A tyrosine on one of the target's loops was the landmark of this site. A nanobody's CDR2 gathered around it, while CDR3 reached toward hydrophobic side chains on the strands. The target was a beta/gamma crystallin from unclassified Hyphomicrobiales, possibly just one domain. Every structure and binding effect here came from calculation, not experiment.

Target: MNRYCALALLLFVGSWPAQAGSPADQGFRKLTGPQIRMVLVGKTFTDETHFSNRYKADGTIDGFSMGKKILNTWRIVTDELCITNSFGELCYAVWKKGTDVQLVYKYSDITLYGSIK

Starting nanobody: QVQLQESGGGLVQAGGSLRLSCAASGSDFTIIIMGWYRQAPGKEREQVAGITSKGYTYYADSVKGRFTISRDNDTVYLQMNSLKPEDTAVYYCAAEAYPRDGGFDYIGYWGQGTQVTVSS

Modelled complex:
Amino acid sequence: MNRYCALALLLFVGSWPAQAGSPADQGFRKLTGPQIRMVLVGKTFTDETHFSNRYKADGTIDGFSMGKKILNTWRIVTDELCITNSFGELCYAVWKKGTDVQLVYKYSDITLYGSIK
Amino acid sequence: QVQLQESGGGLVQAGGSLRLSCAASGSDFTIIIMGWYRQAPGKEREQVAGITSKGYTYYADSVKGRFTISRDNDTVYLQMNSLKPEDTAVYYCAAEAYPRDGGFDYIGYWGQGTQVTVSS
Repeated sequence: MNRYCALALLLFVGSWPAQAGSPADQGFRKLTGPQIRMVLVGKTFTDETHFSNRYKADGTIDGFSMGKKILNTWRIVTDELCITNSFGELCYAVWKKGTDVQLVYKYSDITLYGSIK
Repeated sequence: QVQLQESGGGLVQAGGSLRLSCAASGSDFTIIIMGWYRQAPGKEREQVAGITSKGYTYYADSVKGRFTISRDNDTVYLQMNSLKPEDTAVYYCAAEAYPRDGGFDYIGYWGQGTQVTVSS
């Protein structure tokens, strides 16, 4: 097997057990509202393949999702990141481990995975 | 894409009941919220009830205790009891969904609407 086959196996490991445990079980720490602001302002949240979103100090998000430009806004409410798009506002707990970040909407099983760059 | 198909509207006497259904279909999406909105003539569209994929529910104050939202997979139901003439409206199914392939932004979808008319 060549190195590309080994890299493909590592990519499958990257789809790994989010199902096996909570963010805390994976070593993530939940951020407070002030910590969310410090981590995100001036930074880009991205999964390198499907979205890339820059968080600006003025409360705007510039970026792309699924190849389309998005123009969302953000704010901090208590200890959650609230993001508004054309349909409304959803609020997420923010979990961080190193540069890795998960946005968790507690009313569903959806978790948005990515890293801060 | 998500398609939403409503059914169950109609004409009913005050005090009566109706059950609305909405089936979601399509591929490559994860629905996180489904719900019902209504629009009476000359009024703005208002949220009536919603349910998340974990079963958390929301109801407008005007329908609490009379309406019950429930969900079975990608089909949502609205049981409407003790109907009043002021419940007369077009009822729209709505869904909010993330693309399963890792998209960041959720997308909202609307049904075509089903008429509910409550007569005295």

Numbering ran sequentially along each chain, without an antibody scheme. Mutated positions always belonged to the binder, and the residues they touched to the target.

We began with E to L at position 96 and Y to F at position 98. E96 had grazed L90, while Y98 hydrogen-bonded to Y92 and touched I110 and L112. The mutant's predicted binding was enhanced, making it the current lead. L96 brushed F87, and F98 traded the hydrogen bond for packing on L90. Shedding polar groups probably suited this greasy surface.

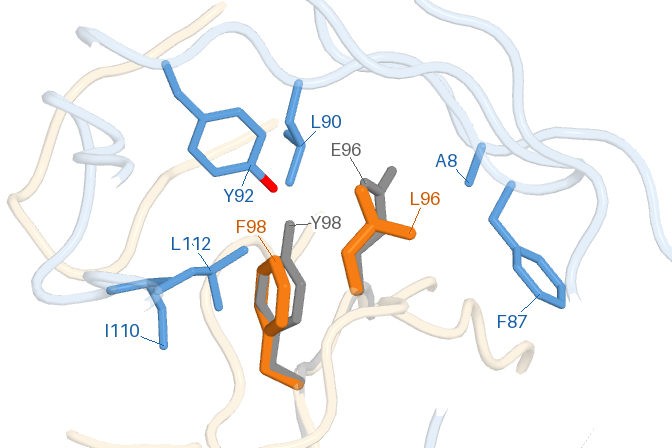
Y to F at 98 and E to L at 96 near target F87, L90 and I110, with old side chains gray, new ones orange and target residues blue. Here and below, any dashes link polar atoms that lie close in one sampled model; some don't hold up in repeat predictions, and the text doesn't count them.

Trial 2 tried T to S at position 52 and Y to R at position 106. T52 had held the backbone of target Y107; the binder's Y106 lay along N85, F87, G88 and L90. The pair rendered the binder far less potent in prediction. No reliable pose emerged, perhaps because arginine replaced an aromatic ring with charge.

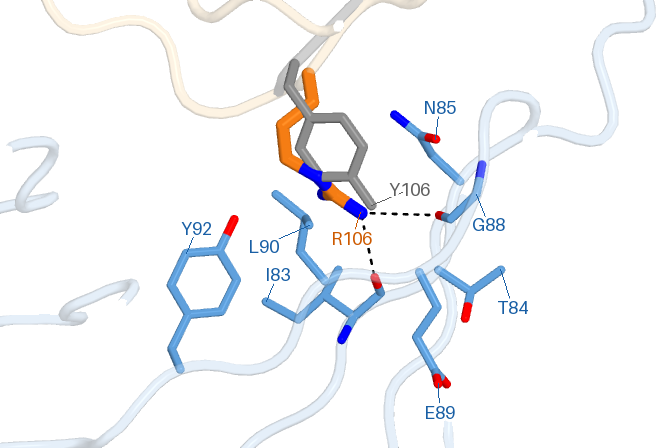
Y to R at 106 near target N85, G88 and L90.

Next came Y to N at position 56, which rested on target Y107, and L to F at position 96, which grazed F87. With these made, predicted recognition deteriorated. Both new residues touched the same partners, but the binder's D105 lost its backbone bond to S65. Asparagine may have covered the tyrosine less well.

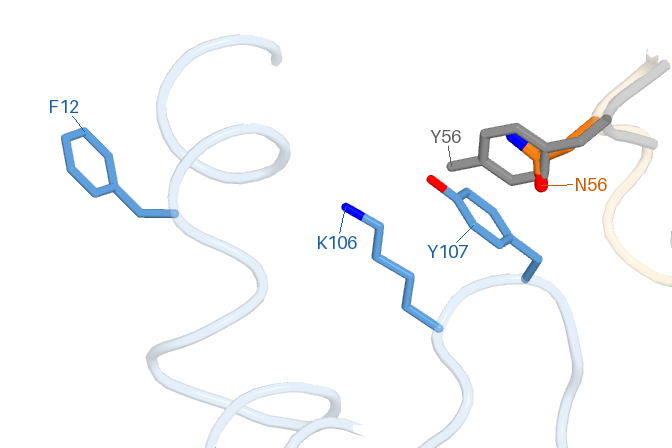
Y to N at 56 near target K106 and Y107.

Trial 4 combined D to A at position 101, Y to E at position 106 and G to R at position 108. These had touched H50 and M66, the stretch around N85, and F87, respectively. Given these mutations, the model expected greatly diminished binding. It found no trustworthy pose; charges beside L90 and F87 were plausible culprits.

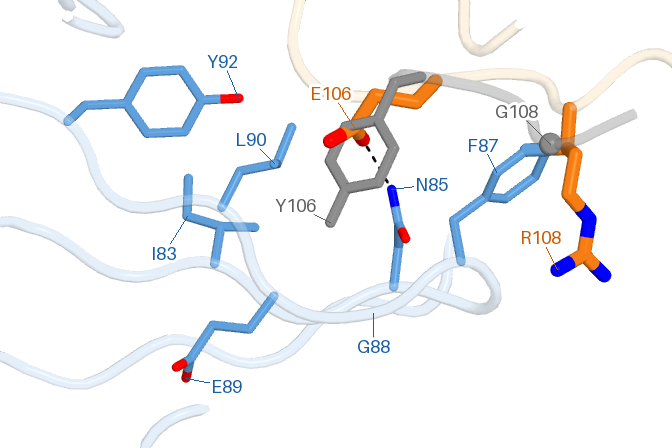
Y to E at 106 and G to R at 108 near target N85, F87 and L90.

Trial 5 made I to T at position 33, T to I at position 52 and Y to F at position 106. I33 had touched L10, while the other two hydrogen-bonded to target backbone. Scoring suggested much poorer binding. The pose shifted, T33 had no steady partner, and I52 and F106 packed without those side-chain bonds. The missing hydroxyls may have mattered.

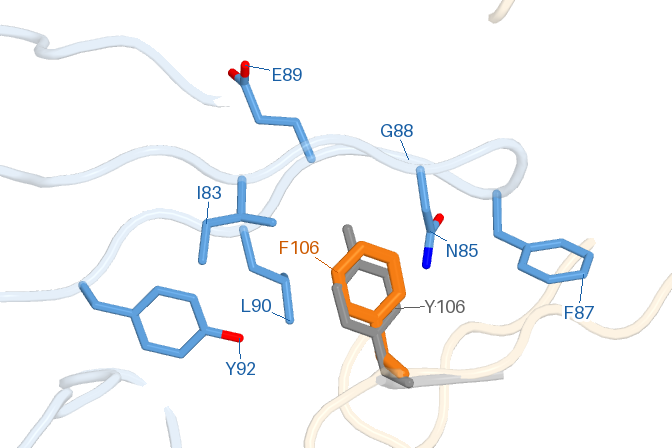
Y to F at 106 near target I83, G88 and E89.

Trial 6 brought D to E at position 105, Y to W at position 106 and I to K at position 107. D105 had bonded to S65, N72 and N85, Y106 lay along N85 and L90, and I107 touched F87. The takeaway was improved predicted binding, and this became the current lead. E105 kept both asparagine bonds, K107 stayed on F87, and W106 packed on I83 while bonding to N85. Tryptophan's broad ring and hydrogen-bond donor plausibly helped, though its contribution was not isolated.

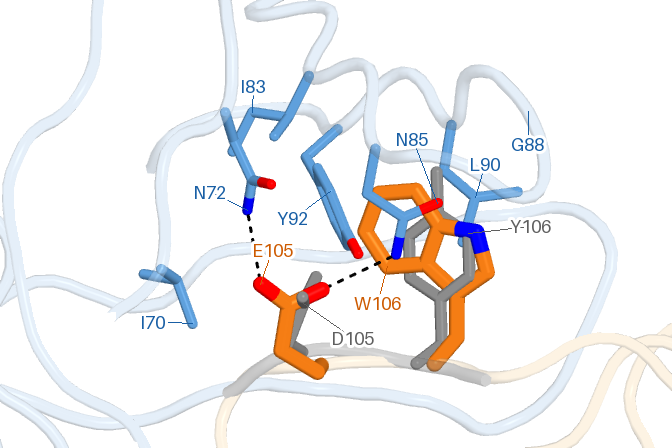
Y to W at 106 and D to E at 105 near target N72, I83 and N85.

Then came L to Y at position 96, F to Q at position 104 and W to T at position 106. L96 had grazed F87, F104 nestled among F45, F51, I83, L103 and L112, and W106 covered I83 and L90. The mutant's predicted binding was sharply diminished. Y96 bonded to F87's backbone, but Q104 lost F45, I83 and L103, and T106 lost I83. The hydrophobic pocket was probably underfilled.

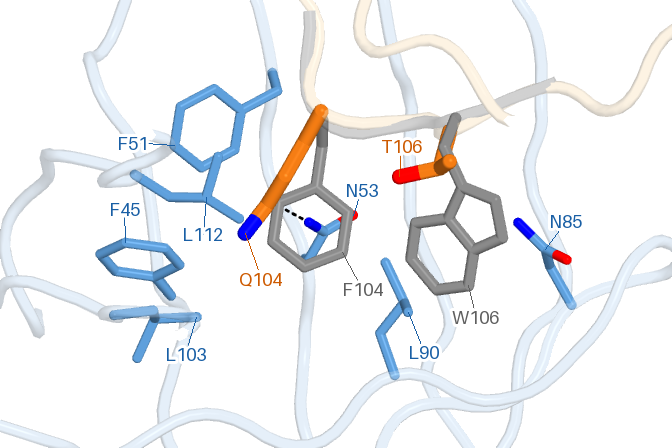
F to Q at 104 and W to T at 106 near target F45, F51 and L90.

Trial 8 tried I to W at position 33, F to R at position 98 and G to P at position 103. I33 had skimmed L90 and target Y105, F98 covered L90 and I110, and G103 lay near H50 and S65. These left the binder far less potent in the model. No dependable pose remained; charge on a greasy patch or a stiffened loop could explain that.

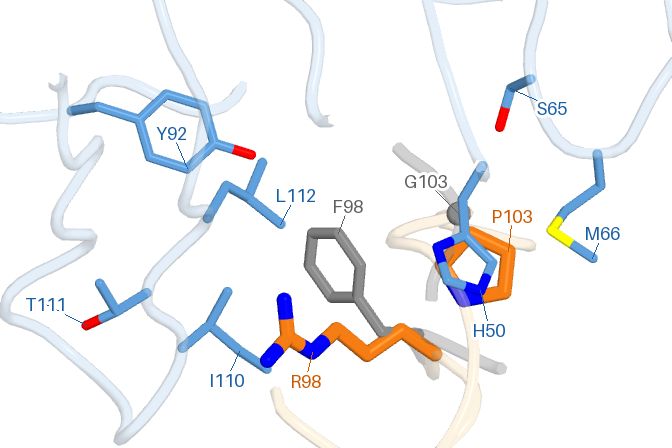
G to P at 103 and F to R at 98 near target H50, S65 and I110.

Trial 9 paired G to D at position 55, which had no steady partner, with E to Q at position 105, which bonded to N72 and N85. With both made, predicted recognition continued about unaltered, so the current lead stayed. D55 made no steady contact, and Q105 kept I70 and N72 but released N85. A negative charge at 105 seemed dispensable.

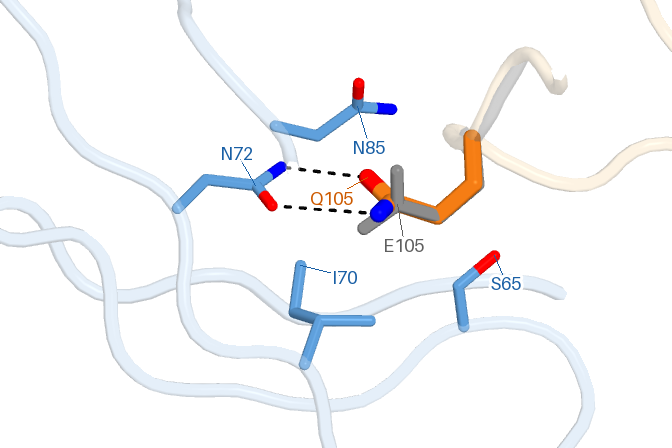
E to Q at 105 near target I70, N72 and N85.

Trial 10 made I to P at position 33, lightly touching L90 and target Y105, and F to N at position 98, resting on L90 and I110. Given these, the model expected much weaker binding. The pose was uncertain. Proline may have distorted the backbone, and asparagine offered little hydrophobic surface.

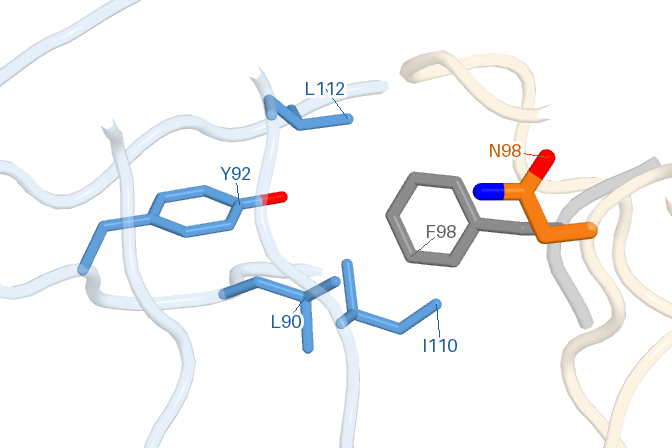
F to N at 98 near target L90, I110 and L112.

Next were Y to F at position 56, against target Y107, and E to L at position 105, bonded to N72 and N85. Scoring suggested far poorer binding. F56 kept its partner and added W16, but L105 merely brushed S65 and N85. Leucine's inability to hydrogen-bond to the asparagines was the likelier cause.

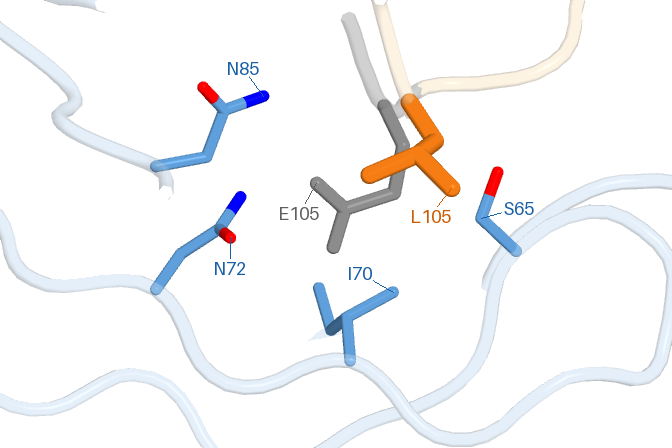
E to L at 105 near target S65, N72 and N85.

Trial 12 combined I to L at position 32, Y to I at position 56 and D to W at position 101. I32 had touched L90, S108 and I110, Y56 target Y107, and D101 M66. The takeaway was a steep fall in predicted binding. W101 added H50 and S65, but the pose moved, I56 left the tyrosine, and T52, K54 and F104 lost hydrogen bonds. The new shapes may have displaced both loops.

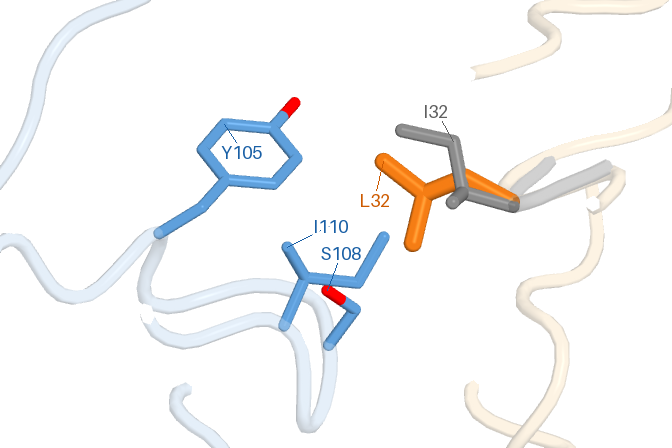
I to L at 32 near target Y105, S108 and I110.

Trial 13 tried T to V at position 52, K to Q at position 54 and G to W at position 103. T52 and K54 had gripped target Y107, K54 also formed a salt bridge with D109, and G103 skimmed H50 and S65. The mutant's predicted binding was greatly diminished. No credible pose appeared, perhaps through lost polar anchors or crowding by tryptophan.

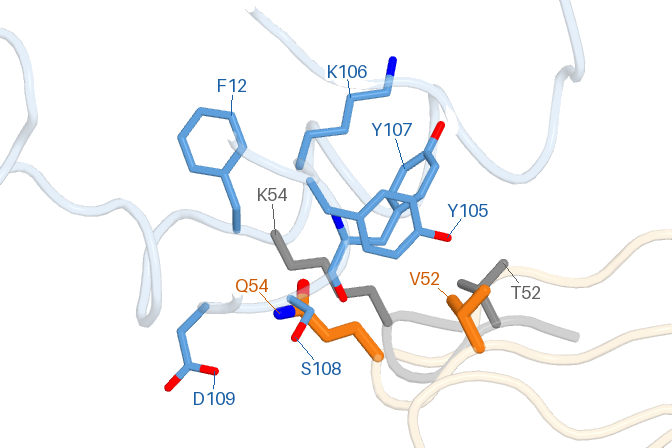
K to Q at 54 and T to V at 52 near target Y107 and D109.

Trial 14 paired K to F at position 54, the partner of D109, with G to Y at position 102, close to D47, H50, F51 and M66. These rendered the binder much less potent in prediction. F54 still packed along the loop and Y102 met H50, but the salt bridge was gone. Packing apparently could not replace it, though added bulk at 102 may also have hurt.

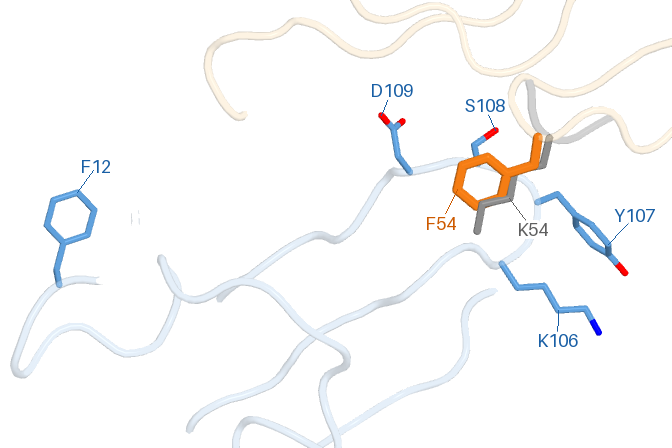
K to F at 54 near target Y107, S108 and D109.

Then came Y to N at position 58, without a steady partner, and L to V at position 96, grazing F87. With these made, predicted recognition deteriorated. N58 reached W16 and V96 reached F12 in a shifted pose that broke the K54 salt bridge. The contacts did not explain the shift.

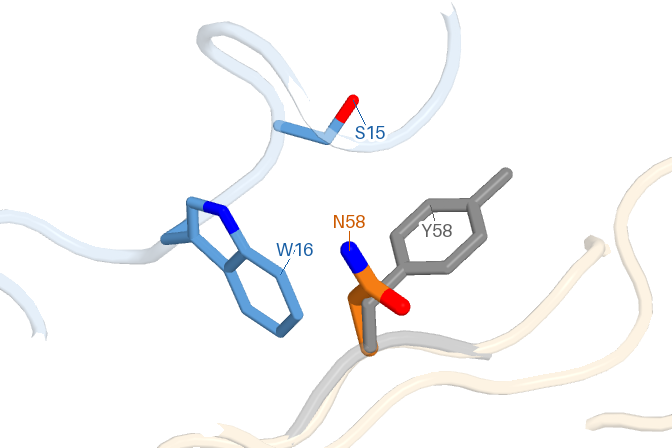
Y to N at 58 near target S15 and W16.

Trial 16 made D to M at position 101, E to V at position 105 and G to W at position 108. Their partners had been M66, the two asparagines, and, faintly, F87. Given these, the model expected severely diminished binding. No pose was convincing; valine, like leucine, probably left the asparagines unsatisfied.

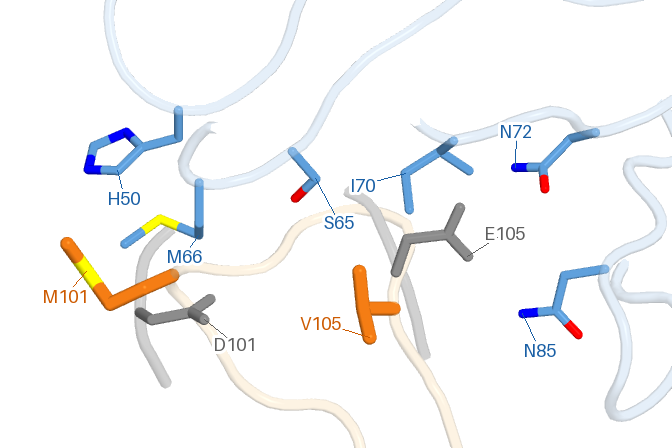
E to V at 105 and D to M at 101 near target M66, N72 and N85.

Trial 17 combined Y to V at position 56, G to T at position 102 and E to K at position 105. Y56 had covered target Y107, G102 skimmed H50 and M66, and E105 bonded to the asparagines. Scoring suggested far poorer binding. Without a reliable pose, the lost ring, lost glycine and reversed charge all remained suspects.

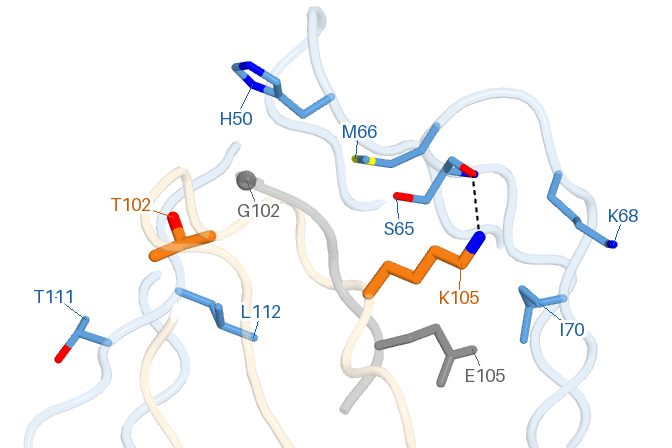
E to K at 105 and G to T at 102 near target H50, M66 and I70.

Trial 18 paired G to D at position 55, without a steady partner, with K to Y at position 107, against F87. The takeaway was improved predicted binding, and this became the current lead. D55 still had no steady contact, while the binder's new Y107 packed on F87. Aromatic pairing was the likely gain, though it was never tested alone.

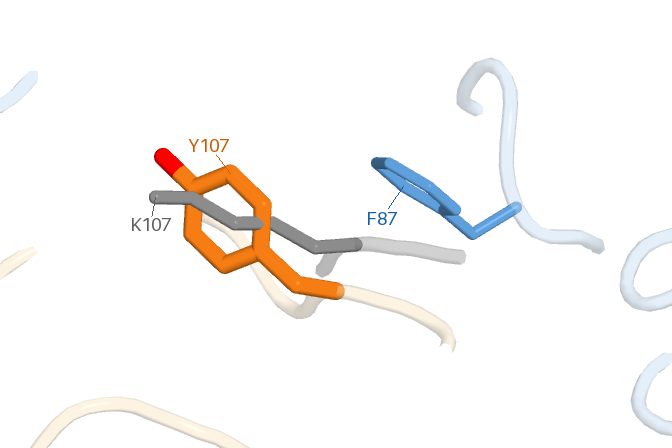
K to Y at 107 beside target F87.

That design was the best overall, predicted to bind far better than the start, with a confidently modelled interface. It carried forward D55, L96, F98, E105, W106 and Y107.

Final nanobody: QVQLQESGGGLVQAGGSLRLSCAASGSDFTIIIMGWYRQAPGKEREQVAGITSKDYTYYADSVKGRFTISRDNDTVYLQMNSLKPEDTAVYYCAALAFPRDGGFEWYGYWGQGTQVTVSS

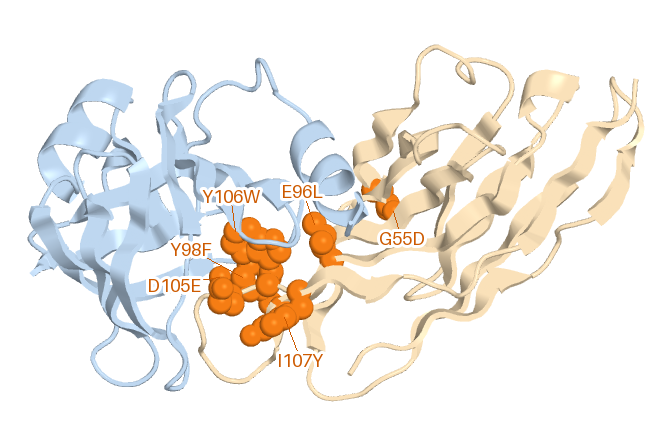
The final complex, with the target pale blue, the binder pale orange and side chains that differ from the start as orange spheres.

So what did this target want? The predictions favored an aromatic CDR3: F104 in the pocket around target F45 and F51, F98 on L90 and I110, W106 along I83 and N85, and Y107 on F87. Position 105 did best with a polar side chain able to accept hydrogen bonds from the target's asparagines. At the target's tyrosine loop, they favored the binder's T52 hydroxyl, K54 charge and Y56 ring, with I32 packing nearby on I110.

Mutations always came in groups, so the warnings were tentative. The predictions argued against charge at 98 or 106, small or polar replacements for the CDR3 rings, hydrophobic residues at 105, and bulk in place of the glycines at 102, 103 and 108.